The target is the NADH:ubiquinone oxidoreductase intermediate-associated protein 30 domain-containing protein from Shewanella colwelliana.

Target sequence: MTTPKVESRLVDFSDKEATWTIVNDGVMGGRSRSDFKVEHDSGRFSGVVSLENNGGFASVNRSVQISKTLPAEYNNRWRINIDIIGDGRTYQLRLRNQAGTTFKADFETQADTPQQLTFSANDFIESFRGRTFPQNPKPQWNDLVTIGFLIADKQAGEFQLTVKAINWYLE

Starting minibinder: SKREKLLKVQEKFDLFFEGVMNMIDFFEREAREIAERGDEEALKKLKKKMEKFEKNVEKEFKELMEELKEVLEEQ

Backbone model:
Amino acid sequence: MTTPKVESRLVDFSDKEATWTIVNDGVMGGRSRSDFKVEHDSGRFSGVVSLENNGGFASVNRSVQISKTLPAEYNNRWRINIDIIGDGRTYQLRLRNQAGTTFKADFETQADTPQQLTFSANDFIESFRGRTFPQNPKPQWNDLVTIGFLIADKQAGEFQLTVKAINWYLE
Amino acid sequence: SKREKLLKVQEKFDLFFEGVMNMIDFFEREAREIAERGDEEALKKLKKKMEKFEKNVEKEFKELMEELKEVLEEQ
Repeated sequence: MTTPKVESRLVDFSDKEATWTIVNDGVMGGRSRSDFKVEHDSGRFSGVVSLENNGGFASVNRSVQISKTLPAEYNNRWRINIDIIGDGRTYQLRLRNQAGTTFKADFETQADTPQQLTFSANDFIESFRGRTFPQNPKPQWNDLVTIGFLIADKQAGEFQLTVKAINWYLE
Repeated sequence: SKREKLLKVQEKFDLFFEGVMNMIDFFEREAREIAERGDEEALKKLKKKMEKFEKNVEKEFKELMEELKEVLEEQ
């Protein structure tokens, strides 16, 4: 018998006022292209990663509301759960807090296979402009302002990640 | 709103610098490997890639700075 979990949506894909923002390597002169399309109650992050002009990444993010409060004393028990269908490539789940600190966690996908992946705060590593700081504090869930996905690591070519759900779980 | 536009520009700067730092790390690793094997032709090719990268980065940084200035100057 499993312990009951409190679930709520971190991202509501039916929220038409929410905006998914694409940021690709064009910011440094690269030629990668991507899009995020919401269809029914899921999102699809897809495009082409190009290594031209020393690029090699594509990303998408959206804001999350601070008012989705999770009790701070339970920070080590809360999890982010994602339901995805990938293409066999490796992606990053990226978070940003109110101070502007970025955290990331890599996840592998199996081509055309539904997966449910769970992330604790300890699964993330602080990242700042190409450097990682594994000894720095882990994310505080009630302080997050942005969630997103990134593909890089010289994974050139067409890519597709379908995101069926992004939820909060209490373990 | 002006705050939303500033946040989007901040994200562009952060990813710009992340990409630049990753490429600098790559060039440093390549230079060490080439120096260890003494491959003069590879070194010449690497130097040309570094020069092209530097010019592209300078252009894109100027564009980012201009985007930030435009957001700051909005009424």

Every structure here, and every gain, loss or tie, is computed rather than measured.

## Variant 1: position 23

We begin with asparagine in place of Met23, which sits on the binder's first helix against target Asn54. The variant outperforms the starting design in silico and becomes the parent, the design we build on. Asn23 keeps the contact and hydrogen-bonds to Asn54's side chain and backbone, so a polar partner probably suits this loop.

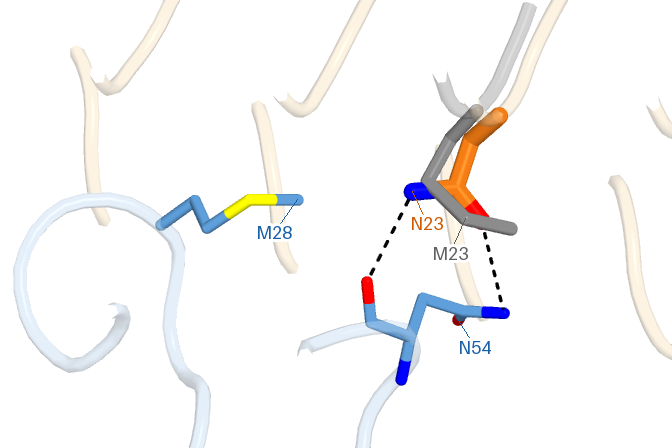
Asparagine (orange) in place of Met23 (gray), with target Met28 and Asn54 (blue). Here and below, any dashes link polar atoms that lie close in one sampled model; only those that persist from model to model count as bonds in the text.

## Variant 2: position 52

On the second helix, we try histidine in place of Lys52, which grazes target Asn53. Predicted binding is essentially unchanged, and the parent stays. His52 rests against Asn53 and hydrogen-bonds to it, perhaps gaining little over the water it displaces.

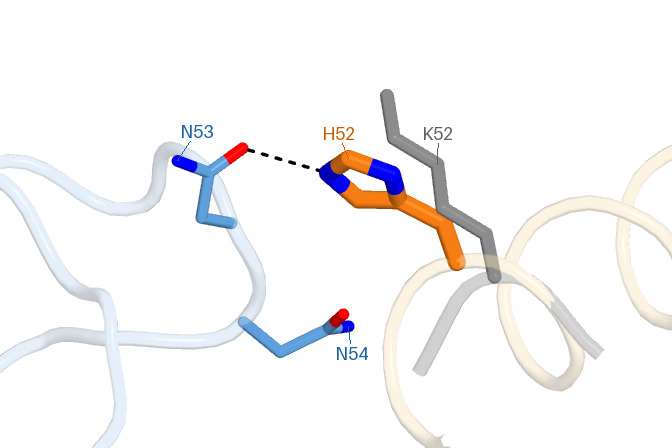
Histidine in place of Lys52, with target Asn53 and Asn54.

## Variant 3: position 17

Next comes leucine in place of Phe17, whose ring lies against target Arg129. This variant underperforms in silico. Leucine still touches Arg129, but an aromatic face may suit arginine's flat, charged group better.

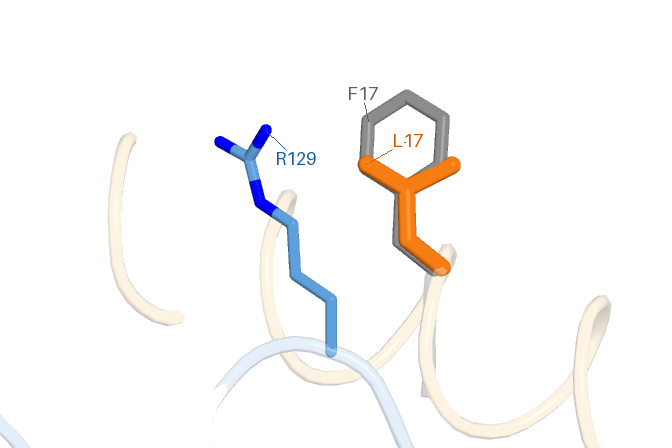
Leucine in place of Phe17, with target Arg129.

## Variant 4: positions 53 and 64

Now we pair tyrosine in place of Phe53, which contacts target Asn54, with valine in place of Leu64, which brushes target Val27. We expect a much weaker binder. Tyr53 still meets Asn54, but binder Asn23 loses its hydrogen bond to that side chain, and Val64 has no lasting target contact. Either edit could be responsible, perhaps by disturbing how the helices pack.

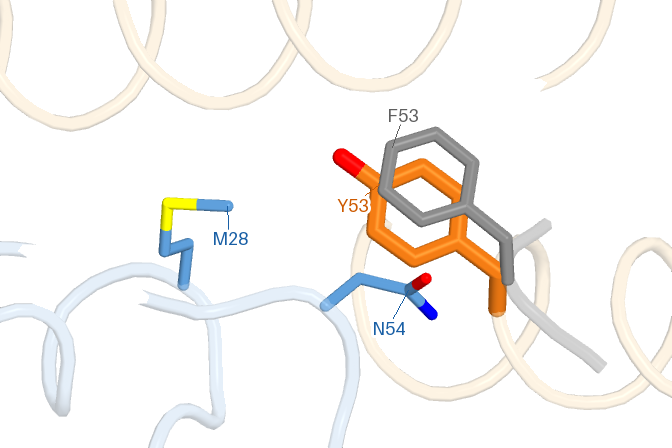
Tyrosine in place of Phe53, with target Met28 and Asn54.

## Variant 5: position 16

Consider asparagine in place of Phe16, which rests on target Val27 and Met28. In silico, it underperforms by a wide margin. Asn16 hydrogen-bonds to the target backbone at Asn24, Val27 and Met28, while binder Lys12, Phe53 and Glu60 lose packing contacts. The new bonds apparently cannot replace a large hydrophobic ring.

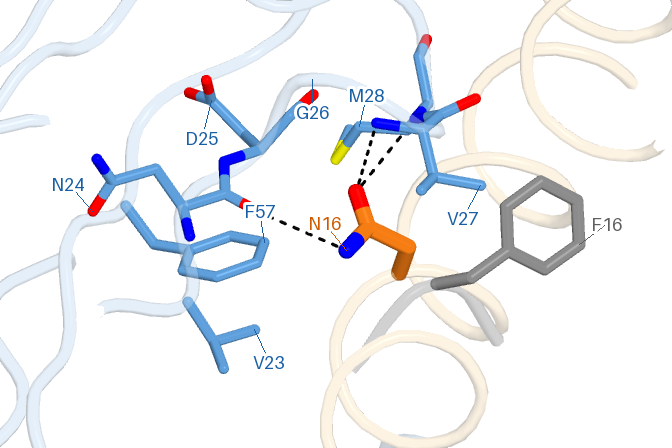
Asparagine in place of Phe16, with target Val23 through Met28 and Phe57.

## Variant 6: positions 12 and 15

Here we have glutamine in place of Lys12, which touches target Val23 and Val27, and methionine in place of Leu15, which touches target Val23 and Phe57. The variant ties in silico, so we keep the parent. Those contacts persist, and Met15 also reaches target Leu150. These flexible side chains seem to do much the same job as the originals.

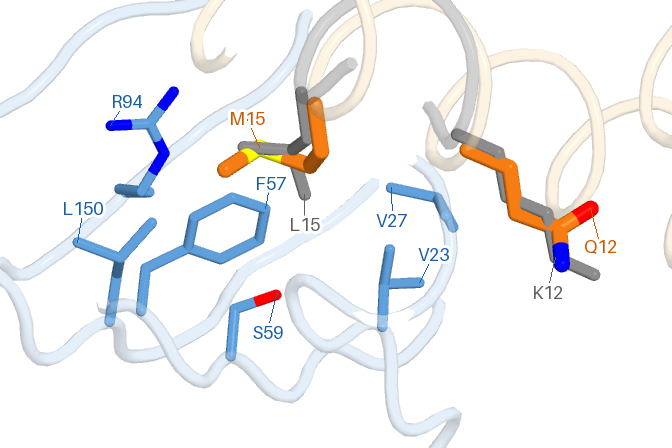
Glutamine in place of Lys12 and methionine in place of Leu15, with target Val23, Val27, Phe57 and Leu150.

## Variant 7: positions 10 and 17

This variant puts asparagine in place of Gln10, which skims target Arg96 and Gly100, and aspartate in place of Phe17, the neighbor of target Arg129. It is expected to be a weaker binder. Asn10 hardly reaches Arg96. Asp17 forms a salt bridge with Arg129, but binder Asp14 loses its own, so the added charge may merely compete for the same partner. The edits' effects cannot be separated.

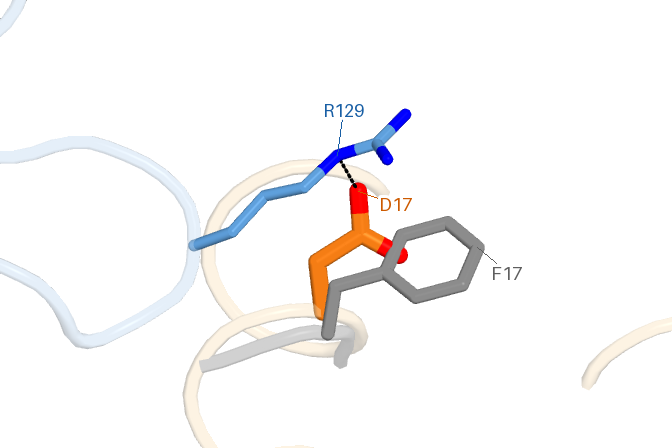
Aspartate in place of Phe17, with target Arg129.

## Variant 8: positions 15 and 17

We combine phenylalanine in place of Leu15, which contacts target Val23 and Phe57, with leucine in place of Phe17, which contacts target Arg129. The pair underperforms sharply in silico. Both positions keep their partners and Phe15 adds target Leu150, but binder Phe16 loses target Val27 and Met28. Leu17 alone costs less, suggesting that the ring at 15 crowds its neighbor.

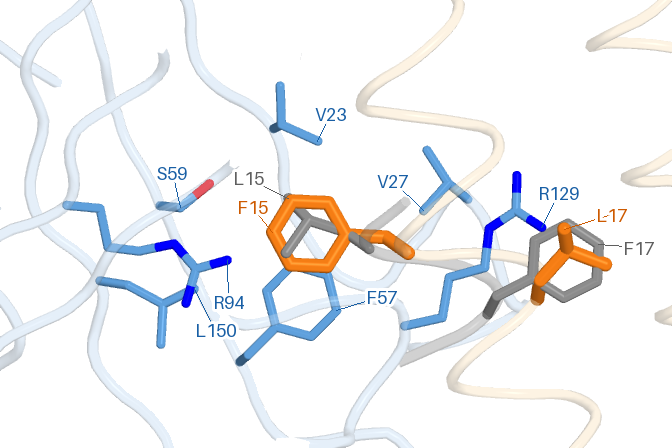
Phenylalanine in place of Leu15 and leucine in place of Phe17, with target Val23, Phe57, Arg129 and Leu150.

## Variant 9: position 18

What about tryptophan in place of Glu18? The glutamate forms a salt bridge with target Arg94 and touches Arg129 and Gly130. The prediction is a far weaker binder. Trp18 lies against target Phe57, Gly130, Leu150 and Ala152, but that packing probably cannot repay the lost charge pairing.

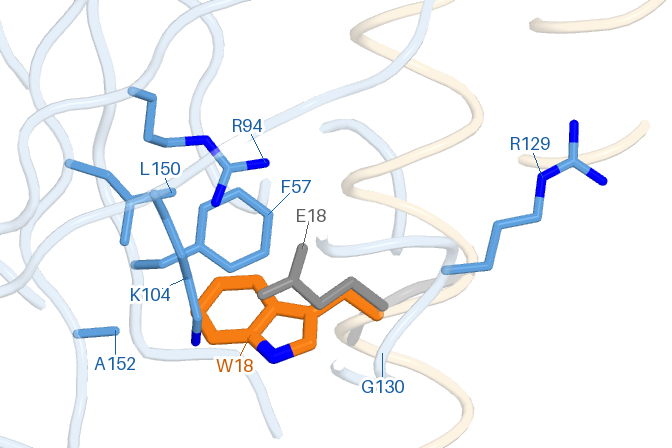
Tryptophan in place of Glu18, with target Phe57, Arg94, Gly130, Leu150 and Ala152.

## Variant 10: positions 15 and 16

Take tyrosine in place of Leu15, which meets target Val23 and Phe57, together with histidine in place of Phe16, which meets target Val27 and Met28. The combination underperforms in silico. Tyr15 adds target Leu150, while His16 hydrogen-bonds to Val27's backbone and gives up Met28. Bulk at 15, polarity at 16, or both could explain the decline.

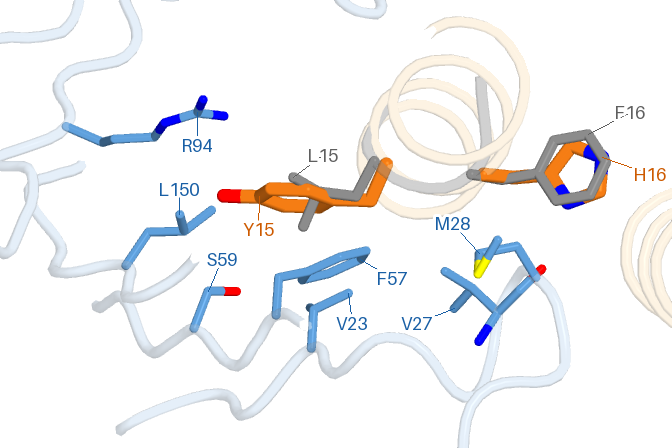
Tyrosine in place of Leu15 and histidine in place of Phe16, with target Val23, Val27, Met28, Phe57 and Leu150.

## Variant 11: position 15

This time the only edit is methionine in place of Leu15, beside target Val23 and Phe57. It comes out about level in silico, and the parent stands. Methionine keeps both contacts, presumably bending into the space leucine fills.

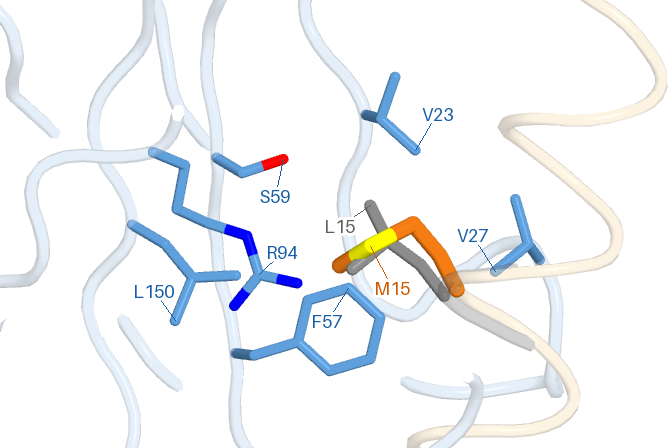
Methionine in place of Leu15, with target Val23 and Phe57.

## Variant 12: position 19

We move to phenylalanine in place of Gly19, which only grazes target Met28. This variant is expected to be a stronger binder, and it becomes the parent, keeping Asn23. The ring settles against target Met28, Phe57, Leu150 and Ala152, likely filling a hydrophobic gap. Trp18 reaches much of the same patch, but here binder Glu18 survives and gains a salt bridge to target Lys104.

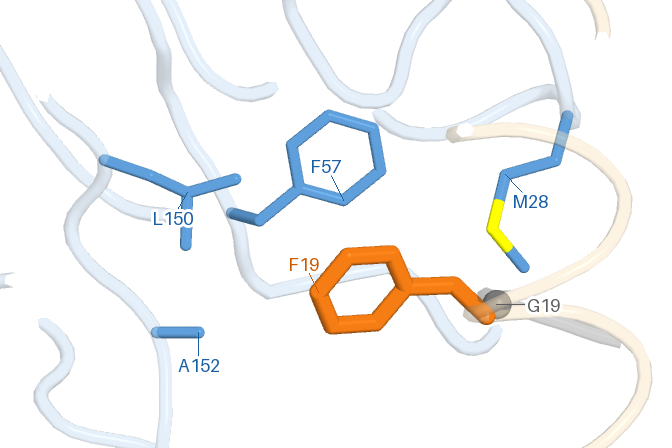
Phenylalanine in place of Gly19, with target Met28, Phe57, Leu150 and Ala152.

## Variant 13: position 19

On that same patch, we try tyrosine in place of Phe19. It underperforms the new parent in silico. Tyr19 retains target Met28, Phe57 and Ala152 but loses Leu150, possibly because its hydroxyl is awkward to bury among nonpolar groups.

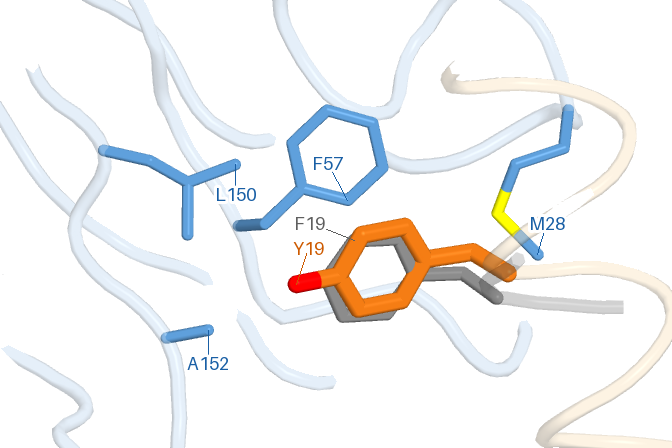
Tyrosine in place of Phe19, with target Met28, Phe57, Leu150 and Ala152.

## Variant 14: position 15

Next is isoleucine in place of Leu15, which leans on target Val23 and Phe57. A much weaker binder is expected. The complex cannot be modelled reliably, so contacts offer no explanation. Branching next to the backbone, which leucine and methionine lack, may fit poorly here.

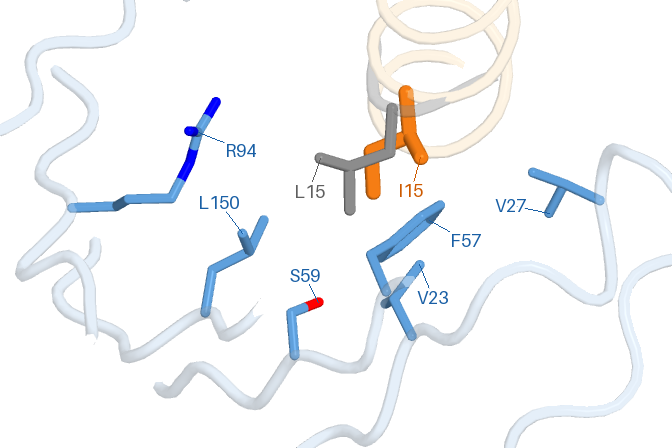
Isoleucine in place of Leu15, with target Val23 and Phe57.

## Variant 15: positions 10 and 11

We put serine in place of Gln10, which in this parent rests on target Arg96, and tryptophan in place of Glu11, which forms a salt bridge with that arginine. The variant outperforms in silico and becomes the parent. Ser10 hydrogen-bonds to Arg96. Trp11 spreads across the target's strands, touching Val23, Asn61, Arg94, Arg96, Thr146, Ile147 and Gly148 and hydrogen-bonding to Ser59. Together these contacts plausibly outweigh the lost salt bridge, though neither edit is tested alone.

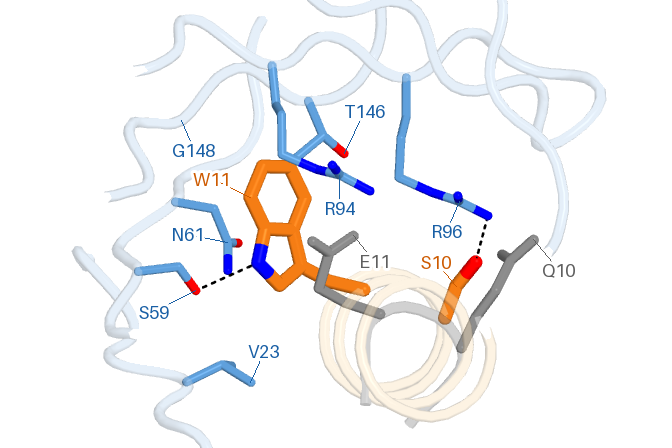
Serine in place of Gln10 and tryptophan in place of Glu11, with target Val23, Ser59, Asn61, Arg94, Arg96, Thr146 and Gly148.

## What the target wants

This last parent is the best design overall. Carrying Ser10, Trp11, Phe19 and Asn23, it far outperforms the start in silico.

Final sequence: SKREKLLKVSWKFDLFFEFVMNNIDFFEREAREIAERGDEEALKKLKKKMEKFEKNVEKEFKELMEELKEVLEEQ

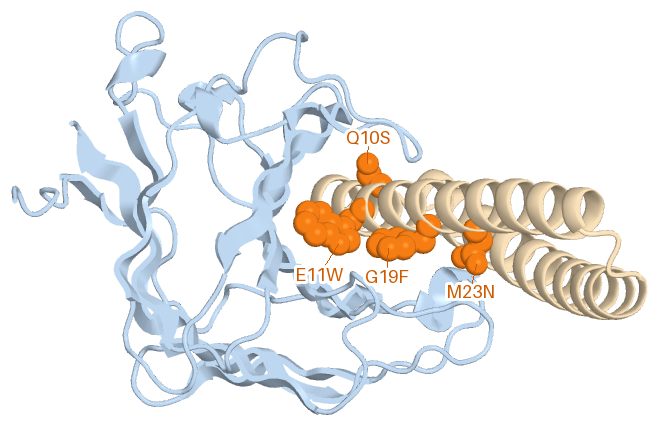
The final complex, with the target pale blue, the binder pale orange and the changed side chains as orange spheres.

The predictions favor an interface carried by the binder's first helix, with a hydrophobic center. That means leucine or methionine at 15 against target Val23 and Phe57, phenylalanine at 16 against target Val27 and Met28, and phenylalanine at 19 reaching target Leu150 and Ala152. Tryptophan at 11, paired with serine at 10, extends the interface over the target's strands.

Around that center, they favor acids at 14 and 18 facing target Arg94, Arg96 and Lys104, an aromatic ring at 17 beside target Arg129, and asparagine at 23 for target Asn54. On the second helix, they favor keeping the Phe53 and Leu64 pair.

They argue against isoleucine and probably rings at 15, polar replacements at 16, losing the ring at 17, trading the acid at 18 for tryptophan, and adding a hydroxyl at 19. In these models, a new contact has to be weighed against whatever it displaces.